# A nanobody against a DsrE family protein, one mutation at a time

The target is a DsrE family protein from Acetobacter, and the sequence shown may be one domain of a longer chain. The binder is a nanobody, a single antibody domain that usually grips its target through three variable loops, CDR1 to CDR3. Every structure and every verdict on binding here is a computer's prediction; nothing was measured at the bench.

Target sequence: MSHPETEKADTNRGLAFFLCDNDFNRLHSAFMLAASALAMNRKVILFATGLGTKTLCREDRFDAAWQAAEAGLTAQGIATMATLREMIVAMHADLLVCETGLRRTGLKAEDMIEGVKIVGIPTFLDLSHDYKVITF

Starting nanobody: QVQLQESGGGLVQAGGSLRLSCAASGSIANVLLMTWYRQAPGKQREWVATMKFDGNTFYASSVEGRFTLSRDNAKNTVYLQMNSLKPEDTAVYYCNLVGDYKQYWGQGTQVTVSS

Co-folded model of the target and the binder:
């Protein structure tokens, strides 16, 4: 007799985001996709590594270029990174940052938003076992 | 371009109820996220509640069990039913809609809960 587990694999495969770039526009698209996936009941992992580590920092760690890009989104009526990040957290995405990425960028654990776990690539691969992996 | 107008705020005694409305000038049927935020004077804006695309809702722990989100697609309106109000719920309440890269904010409605 089939048990409850038979339905989970078919319809809502998770998305695992490998975020290694610090380009604001690429990251904004990634976060829009992640927020949309969560809104449609897809599980989401965000794994920030390399230069992408900054994407999971507290907002006060972003530079003037980031703030200018945010202001541009507001002026155009486009969802801001601040809004998308808040929603992604509220919808319980798994937030991961690479230990090596922290060292490379000079960022520390206390610079990350609440709920971020510091892991390595092997842990990311294990956690994303059944996910579709998308690199940004 | 969708515009949002909140209404239903006001002064109410502790233990009372209010229903906030967020009326959109266009269709909300395809909105991904419908969120209420609130901001008390001198504090950061606080997330209150969100309805997902599929109608599932979730709430901040401070309001869960007391506040209920709903929507009426025919009227392009999102509602926040607020029961058992406390002085701590005093704030300006903002409606936010996100869909397909677009984000819309209302101007806010004041809720004041007196003891």
């Amino acid at each position: 007799m089939s048990h409850p587990e038979t339905e989970k694999a078919d319809t809502n495969r998770g998305l695992a985001f490998f975020l290694c770039d610090n380009d604001f526009n690429r990251l904004h698209s990634a976060f829009m996709l992640a927020a949309s996936a969560l809104a449609m009941n897809r599980k989401v992992i965000l794994f920030a590594t390399g230069l992408g580590t900054k994407t999971l920092c507290r907002e006060d760690r972003f530079d003037a270029a980031w703030q200018a890009a945010e202001a541009g989104l507001t002026a155009q009526g486009i969802a801001t990174m601040a809004t998308l990040r808040e929603m992604i957290v509220a919808m319980h995405a798994d937030l991961l940052v690479c230990e090596t990425g922290l060292r490379r960028t000079g960022l520390k654990a206390e610079d990350m938003i609440e709920g971020v776990k510091i892991v390595g690539i092997p842990t990311f691969l294990d956690l994303s076992h059944d996910y579709k992996v998308i690199t940004f | 371009q969708v515009q949002l107008q909140e209404s239903g705020g006001g002064l109410v005694q502790a233990g009372g109820s209010l229903r906030l409305s967020c009326a959109a000038s266009g269709s909300i049927a395809n909105v991904l996220l419908m969120t209420w935020y609130r901001q008390a004077p001198g504090k950061q804006r606080e997330w209150v509640a969100t309805m997902k695309f599929d109608g599932n809702t979730f709430y901040a722990s401070s309001v869960e069990g007391r506040f209920t989100l709903s929507r009426d697609n025919a009227k392009n309106t999102v509602y926040l039913q607020m029961n058992s109000l406390k002085p701590e719920d005093t704030a300006v309440y903002y409606c936010n809609l996100v869909g397909d890269y677009k984000q819309y904010w209302g101007q806010g409605t004041q809720v004041t809960v007196s003891s």

Residues are numbered sequentially along each chain. The target's site is mostly helical. One stretch runs from His28 to Met40, another from Thr83 to Met91, and loops add Asn41, Gly77 to Thr80 and His92. Much of this surface is nonpolar, with several methionines and alanines, but Asn41, Thr83 and Glu86 offer polar partners.

Each mutant below is compared with the baseline, meaning the best design so far.

## Thr50→Val + Tyr101→Trp

How would Thr50→Val plus Tyr101→Trp change the interaction with the target? In the starting design, CDR2's Thr50 has no steady contact. CDR3's Tyr101 packs against target His28 and Met32, and its backbone hydrogen-bonds with the backbone of Ala79.

The pair is predicted to strengthen it, by a large margin, and becomes the new baseline. Val50 now packs on Met87, while Trp101 keeps Tyr101's contacts and adds Ser29. A larger aromatic ring and a nonpolar Val plausibly suit this surface, though the two contributions can't be separated.

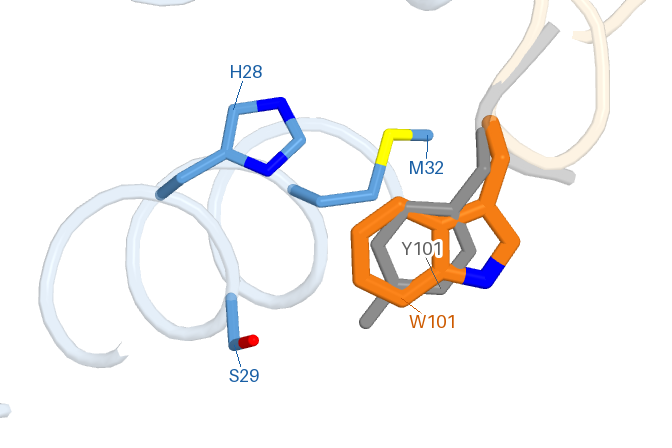
Tyr101→Trp, with the old side chain in gray, the new one in orange, and the target's His28, Ser29 and Met32 in blue. The close-ups each come from a single predicted structure, whose polar contacts are dashed; the description keeps to bonds found in a majority of the models.

## Val50→Ala

I'm working through a panel of designs and would appreciate your view: does Val50→Ala make the binder stick better to the target? In the baseline, Val50 reaches Met87 from CDR2.

No, it is predicted to make binding much worse, so the baseline stays. Ala50 has no steady target contact, and Thr35 and Trp47 also lose their packing on Met87. A few contacts appear elsewhere, including Phe58 on Ala90, but they don't make up for it. This is a single mutation, so the smaller side chain is the likely culprit.

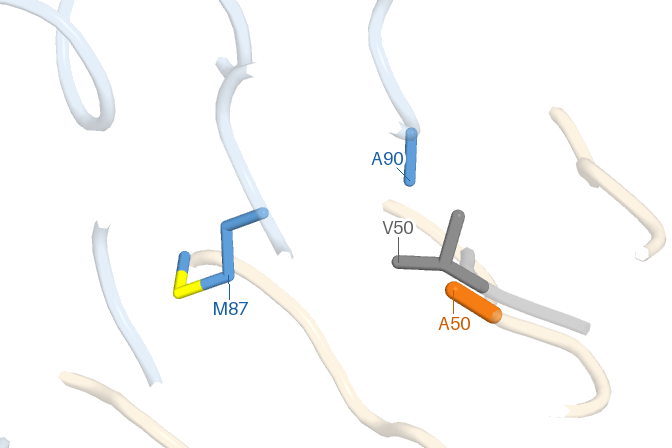
Val50→Ala, shown with the target's Met87 and Ala90.

## Lys52→Met + Trp101→Arg

Would Lys52→Met plus Trp101→Arg likely compromise the hold of the binder on the target? Lys52, in CDR2, packs on Ala39 and Met91 and hydrogen-bonds to Asn41. Trp101 covers His28, Ser29 and Met32.

Yes, the hold is predicted to be badly compromised, and the baseline stands. The model finds no pose it trusts, so there are no new contacts to read. Exchanging a broad aromatic ring for a charged chain beside Met32 may be part of the trouble, but either mutation could be responsible.

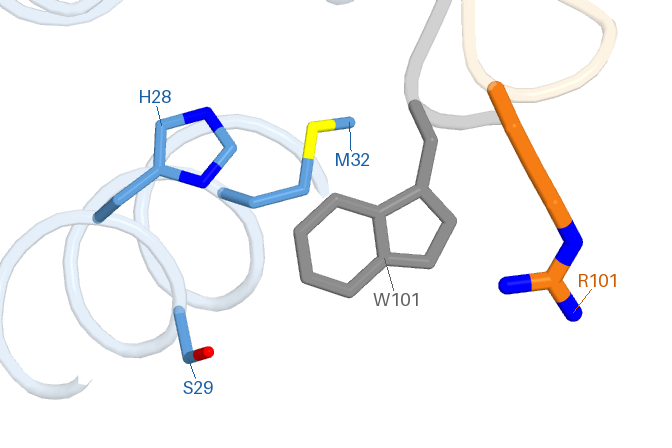
Trp101→Arg laid onto the earlier design's pose, with the target's His28, Ser29 and Met32.

## Leu32→Thr + Asn96→Arg

Does Leu32→Thr plus Asn96→Arg make this nanobody a better binder? Leu32, in CDR1, packs on Ser36 of the target. Asn96, in CDR3, makes only light contact with Thr83.

No, a much worse one by prediction, and the baseline is unchanged. The mutant's placement on the target is too uncertain to interpret. Thr is smaller and more polar than Leu, and Arg brings bulk and charge, so either could disturb the fit.

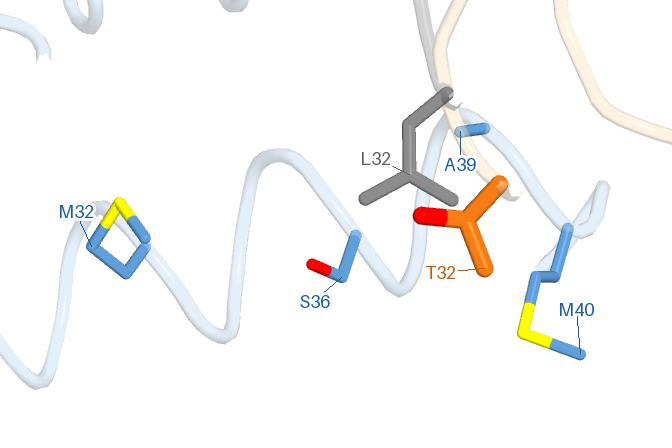
Leu32→Thr, shown with the target's Met32, Ser36, Ala39 and Met40.

## Phe53→Tyr + Val98→Lys

Would Phe53→Tyr plus Val98→Lys tighten or loosen the grip on the target? Phe53, in CDR2, forms a backbone-to-backbone hydrogen bond with Ala39. Val98, in CDR3, lightly touches Met32, Ala79 and Thr83.

Loosen it, and severely, according to the model; the baseline remains. No reliable pose emerges. Phe to Tyr is a modest change, adding one hydroxyl, whereas Lys puts a charge where a small nonpolar residue sat. That makes Lys98 the likelier problem, but this mutant can't prove it.

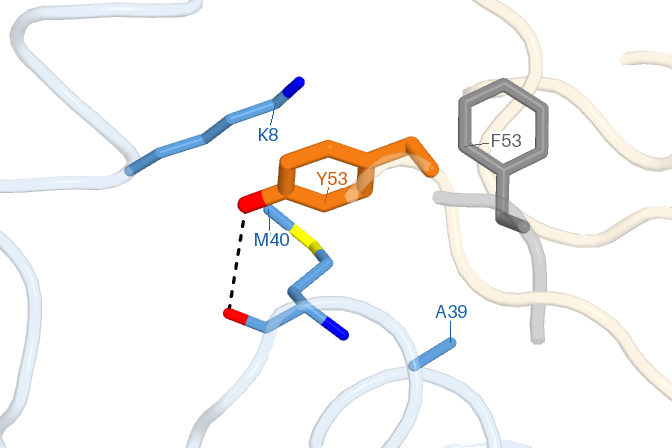
Phe53→Tyr, shown with the target's Lys8, Ala39 and Met40.

## Leu33→Arg + Asp54→Leu

Would Leu33→Arg plus Asp54→Leu help or hurt the interaction with the target? CDR1's Leu33 packs on Ala39, Met87 and Met91, a thoroughly nonpolar group. CDR2's Asp54 hydrogen-bonds to Asn41.

Hurt, and heavily, in the prediction, so the baseline holds. Again the model can't commit to a binding mode. Arg33 would set a charge among nonpolar neighbors, and Leu54 can't hydrogen-bond through its side chain. Both changes look unfavorable, and their shares are unknown.

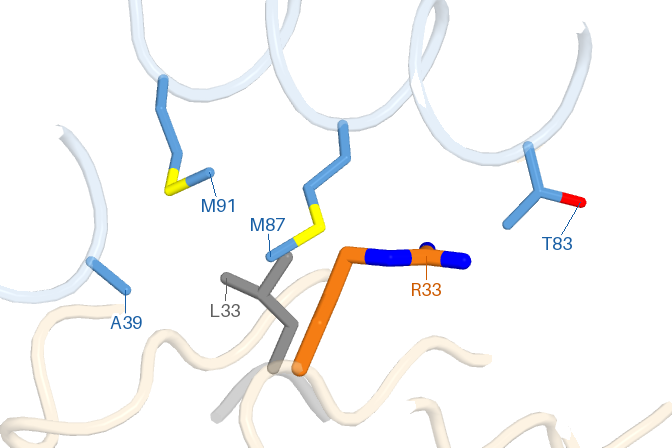
Leu33→Arg, shown with the target's Ala39, Thr83, Met87 and Met91.

## Asn56→His + Phe58→Ser

How would Asn56→His plus Phe58→Ser change the interaction with the target? Both residues lie in CDR2. Asn56 brushes Asn41, while Phe58 packs on Met91 and His92.

They are expected to weaken it greatly, and the baseline carries on. His56 still only brushes Asn41. Ser58 hydrogen-bonds to the backbone of Ala90 but gives up the packing on Met91 and His92. One polar contact probably doesn't repay the lost nonpolar surface, although His56 may contribute too.

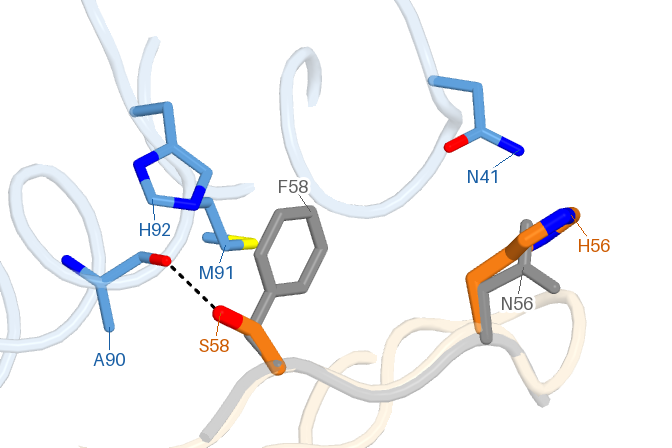
Phe58→Ser and Asn56→His, shown with the target's Asn41, Ala90, Met91 and His92.

## Lys52→Leu + Val98→Tyr

Does Lys52→Leu plus Val98→Tyr make the binder stick better to the target? Lys52 combines packing on Ala39 and Met91 with a hydrogen bond to Asn41, and Val98 has only its light contacts with Met32, Ala79 and Thr83.

No, binding is predicted to be worse, and the baseline is kept. Leu52 retains the packing but loses the hydrogen bond. Tyr98 gains one to Ser36 and packs on Ala79, Leu84 and Met87. Meanwhile Trp101 loses His28 and Ser29, and Gln103 loses its bond to Thr80. The new contacts seem not to cover those losses.

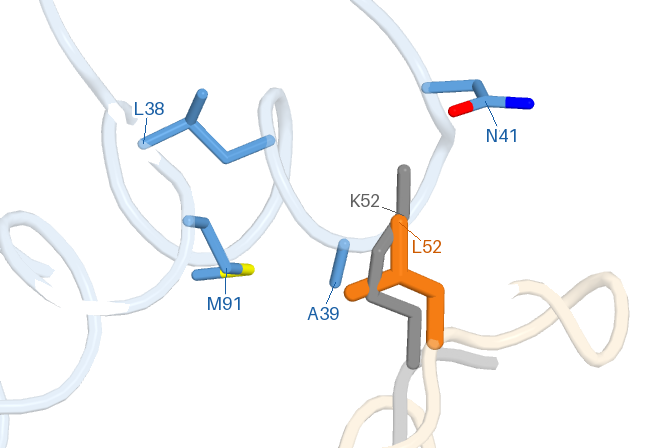
Lys52→Leu, shown with the target's Leu38, Ala39, Asn41 and Met91.

## Thr35→Ala + Asn96→Arg

Would Thr35→Ala plus Asn96→Arg likely compromise the hold of the binder on the target? Thr35, in CDR1, packs on Met87. Asn96 sits lightly against Thr83.

Yes, the prediction is a strongly compromised hold, and the baseline survives. The modelled complex is too unsure for contacts to be assigned. Ala35 offers less surface to Met87, and Arg96 introduces a large charged chain, but the pairing leaves the cause open.

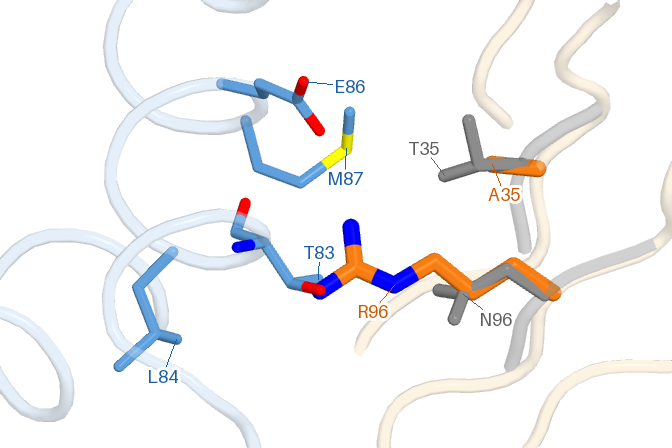
Asn96→Arg and Thr35→Ala laid onto the earlier design's pose, with the target's Thr83, Leu84, Glu86 and Met87.

## Val50→Tyr + Asn96→Leu

Does Val50→Tyr plus Asn96→Leu make this a better binder? Val50 packs on Met87, and Asn96 touches Thr83 only lightly.

No, a far worse one is predicted, and the baseline stays put. Tyr50 packs on Ala90 and Met91 instead of Met87, while Leu96 does no more than Asn96 did. Thr35 loses Met87, and Phe58 loses Met91 and His92. Tyr's bulk may crowd its neighbors out, though Leu96 isn't cleared of blame.

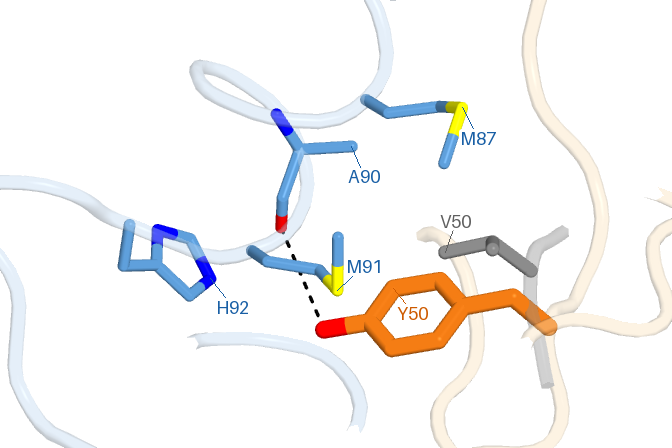
Val50→Tyr, shown with the target's Met87, Ala90, Met91 and His92.

## Leu32→Phe + Lys52→Phe

Would Leu32→Phe plus Lys52→Phe tighten or loosen the grip on the target? Leu32 packs on Ser36; Lys52 packs on Ala39 and Met91 and hydrogen-bonds to Asn41.

Loosen it, by a wide predicted margin, leaving the baseline as it was. The model offers no dependable pose. Phe52 can't make Lys52's side-chain hydrogen bond, and two added rings may not fit, but nothing here separates the effects.

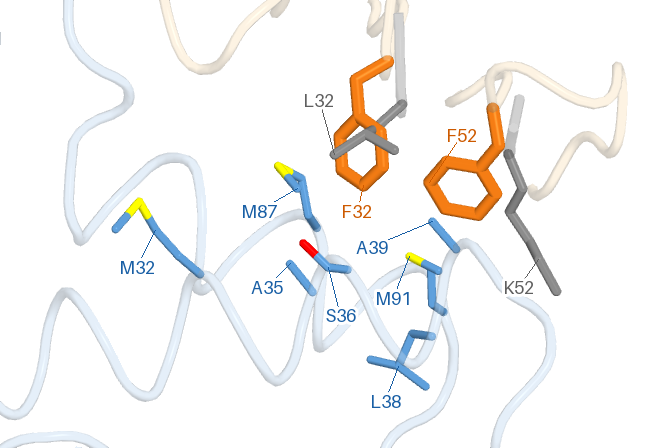
Lys52→Phe and Leu32→Phe, shown with the target's Met32, Ala35, Ser36, Leu38, Ala39, Met87 and Met91.

## Met34→Ala + Trp101→Arg

Would Met34→Ala plus Trp101→Arg help or hurt the interaction with the target? Met34, in CDR1, has no steady target contact. Trp101 packs on His28, Ser29 and Met32.

Hurt, and by a large predicted amount; the baseline persists. The binding mode can't be pinned down. Since Met34 doesn't steadily touch the target, losing Trp101's aromatic surface is the more natural suspect, but Ala34 could still matter indirectly.

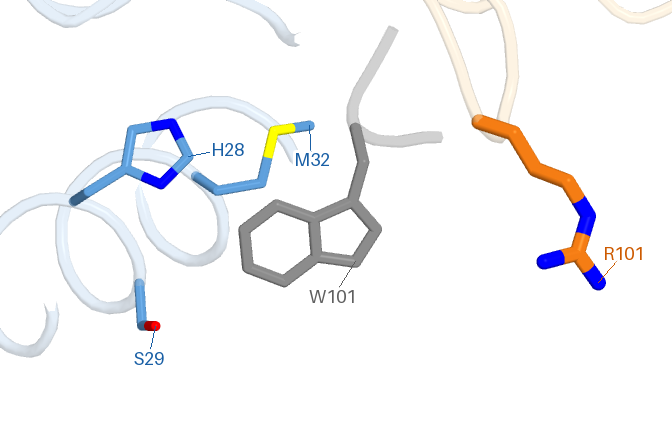
Trp101→Arg laid onto the earlier design's pose, with the target's His28, Ser29 and Met32.

## Gln103→Ile

How would Gln103→Ile change the interaction with the target? Gln103, in CDR3, is busy: its backbone hydrogen-bonds with that of Gly77, and it packs on Ala79 and Thr83 and hydrogen-bonds to Thr80 and Thr83.

It is predicted to weaken it drastically, so the baseline remains. No trustworthy pose is left to examine. With only one mutation, the change itself is accountable: Ile has no polar group in its side chain to serve the two threonines.

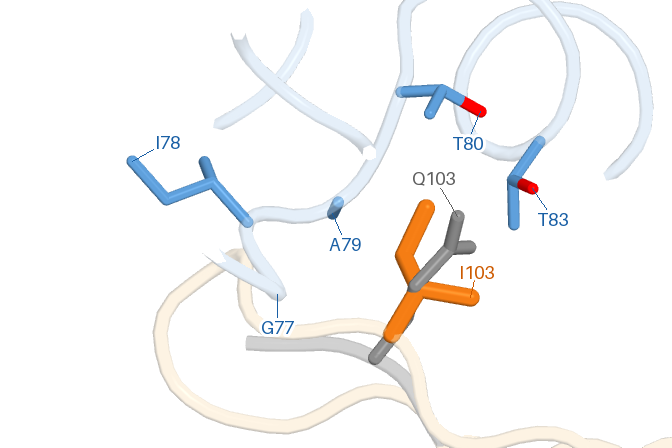
Gln103→Ile laid onto the earlier design's pose, with the target's Gly77, Ile78, Ala79, Thr80 and Thr83.

## Asp54→Thr

Does Asp54→Thr make the binder stick better to the target? Asp54 hydrogen-bonds to Asn41 from CDR2.

Yes, binding is predicted to improve, and this mutant becomes the baseline. Thr54 keeps a hydrogen bond to Asn41 and also packs on Met40 and Asn41. Leu32 and Phe53 both gain packing on Ala39. Thr is uncharged and carries both a hydroxyl and a methyl, which plausibly suits a spot with polar and nonpolar neighbors.

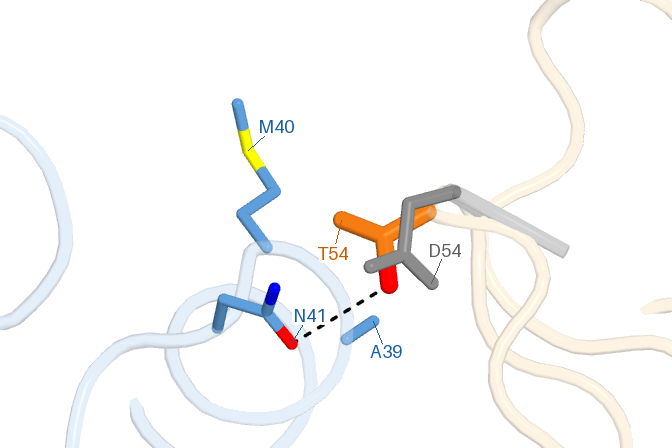
Asp54→Thr, shown with the target's Ala39, Met40 and Asn41.

## Lys102→Arg

Would Lys102→Arg likely compromise the hold of the binder on the target? Lys102, in CDR3, skims Gly77, Ile78 and Ala79.

Unlikely; the hold is predicted to stay about the same, and the baseline is retained. Arg102 hydrogen-bonds to the backbone of Gln76 and packs on Gly77, but Gln103 loses its bond to Thr80. The positive charge is preserved, and the gain and loss may roughly cancel.

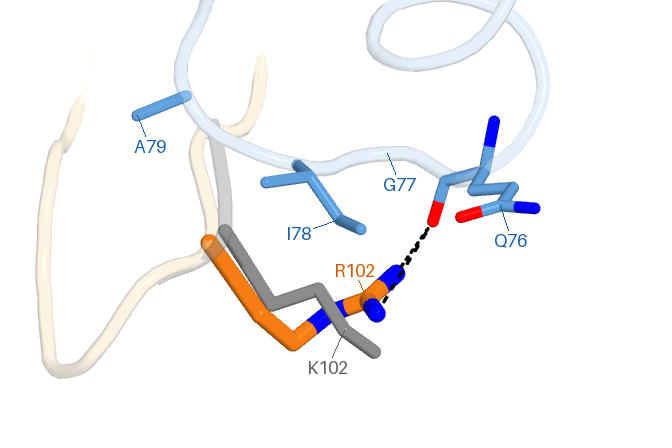
Lys102→Arg, shown with the target's Gln76, Gly77, Ile78 and Ala79.

## Leu32→Ala + Gln103→Tyr

Does Leu32→Ala plus Gln103→Tyr make this binder a better one? Leu32 now packs on Ser36 and Ala39. Gln103 holds Gly77 through its backbone, packs on Ala79 and Thr83, and hydrogen-bonds to Thr80 and Thr83.

No, a much worse one in the model's view, and the baseline stands. No clear pose comes back. Ala32 has less nonpolar surface, and Tyr103 is a bulky stand-in for Gln; either may be at fault.

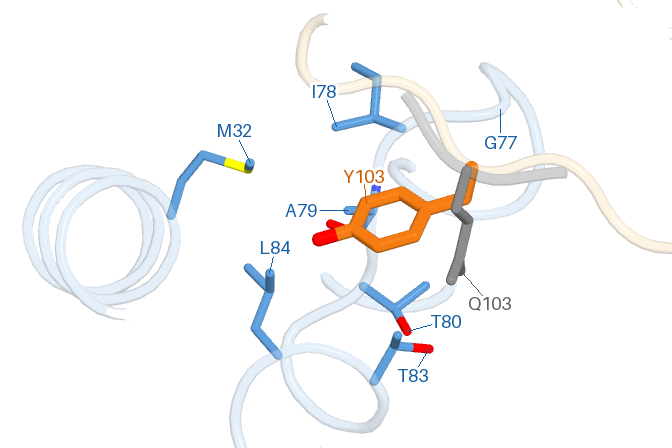
Gln103→Tyr laid onto the earlier design's pose, with the target's Met32, Gly77, Ile78, Ala79, Thr80, Thr83 and Leu84.

## Phe58→Ile + Gly99→Lys

Would Phe58→Ile plus Gly99→Lys tighten or loosen the grip on the target? Phe58 packs on Met91 and His92, and CDR3's Gly99 barely meets Met32.

Tighten it, the model predicts, and both mutations enter the baseline. Ile58 keeps Met91 but drops His92, and Lys99 has no steady contact. Elsewhere, Trp47 gains Glu86, Phe53 gains Met40, and Thr54 gains a backbone-to-backbone hydrogen bond with Ala39. Ile's smaller nonpolar side chain may let neighbors settle better, but the contacts don't show which mutation matters.

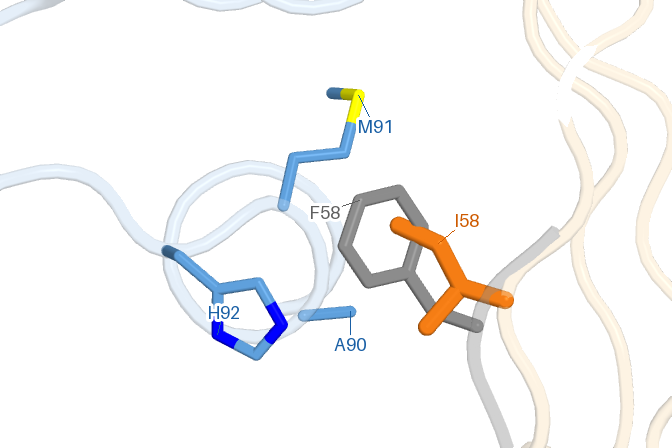
Phe58→Ile, shown with the target's Ala90, Met91 and His92.

## Lys52→Asp

Would Lys52→Asp help or hurt the interaction with the target? Lys52 still packs on Ala39 and Met91 and hydrogen-bonds to Asn41.

Hurt, by prediction, so the baseline is not replaced. Asp52 packs only on Ala39. Thr54 also loses its backbone bond with Ala39 and both its hydrogen bond to and packing on Asn41. Asp is shorter and oppositely charged, which probably explains why it can't stand in for Lys.

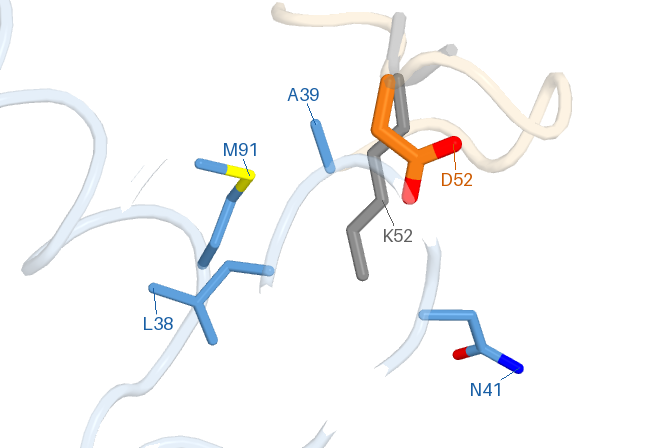
Lys52→Asp, shown with the target's Leu38, Ala39, Asn41 and Met91.

## The final design

The best design is therefore the mutant that added Ile58 and Lys99, which also carries Val50, Trp101 and Thr54. It is predicted to bind far better than the starting nanobody, with a confidently modelled interface.

Final design: QVQLQESGGGLVQAGGSLRLSCAASGSIANVLLMTWYRQAPGKQREWVAVMKFTGNTIYASSVEGRFTLSRDNAKNTVYLQMNSLKPEDTAVYYCNLVKDWKQYWGQGTQVTVSS

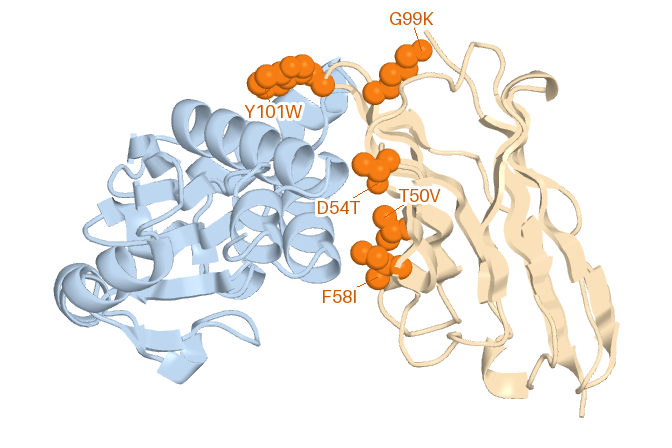
The whole final complex, with the target in pale blue, the binder in pale orange, and the side chains that differ from the start as orange spheres.

## What this target wants from a binder

The predictions favor a nonpolar CDR surface with a few well-placed polar groups. The clearest lessons come from single mutations. Position 50 favors Val, which reaches Met87; Ala is too small, and Tyr also fared badly, though alongside another change. Position 103 favors Gln, which serves Thr80 and Thr83; Ile fails alone and Tyr fails in a pair. Position 52 favors Lys, which both packs and hydrogen-bonds to Asn41. Asp is worse alone, and Met, Leu and Phe all sat in losing pairs. Position 54 favors Thr over Asp.

Other lessons are more tentative. Position 101 appears to want a large aromatic, with Trp in the best design and Arg in two failed pairs. Position 58 seems to want nonpolar bulk: Ile arrived in a winning pair, Ser in a losing one. Leu32, Leu33 and Phe53 are best left alone, since every pair that altered them did poorly. Position 102 tolerates Lys or Arg.

What to avoid, on this evidence, is trading away nonpolar contact near the methionines, or losing the polar groups that meet Asn41, Thr80 and Thr83. New charge at positions 33, 96, 98 or 101 also looks risky, although those mutations were never tested alone.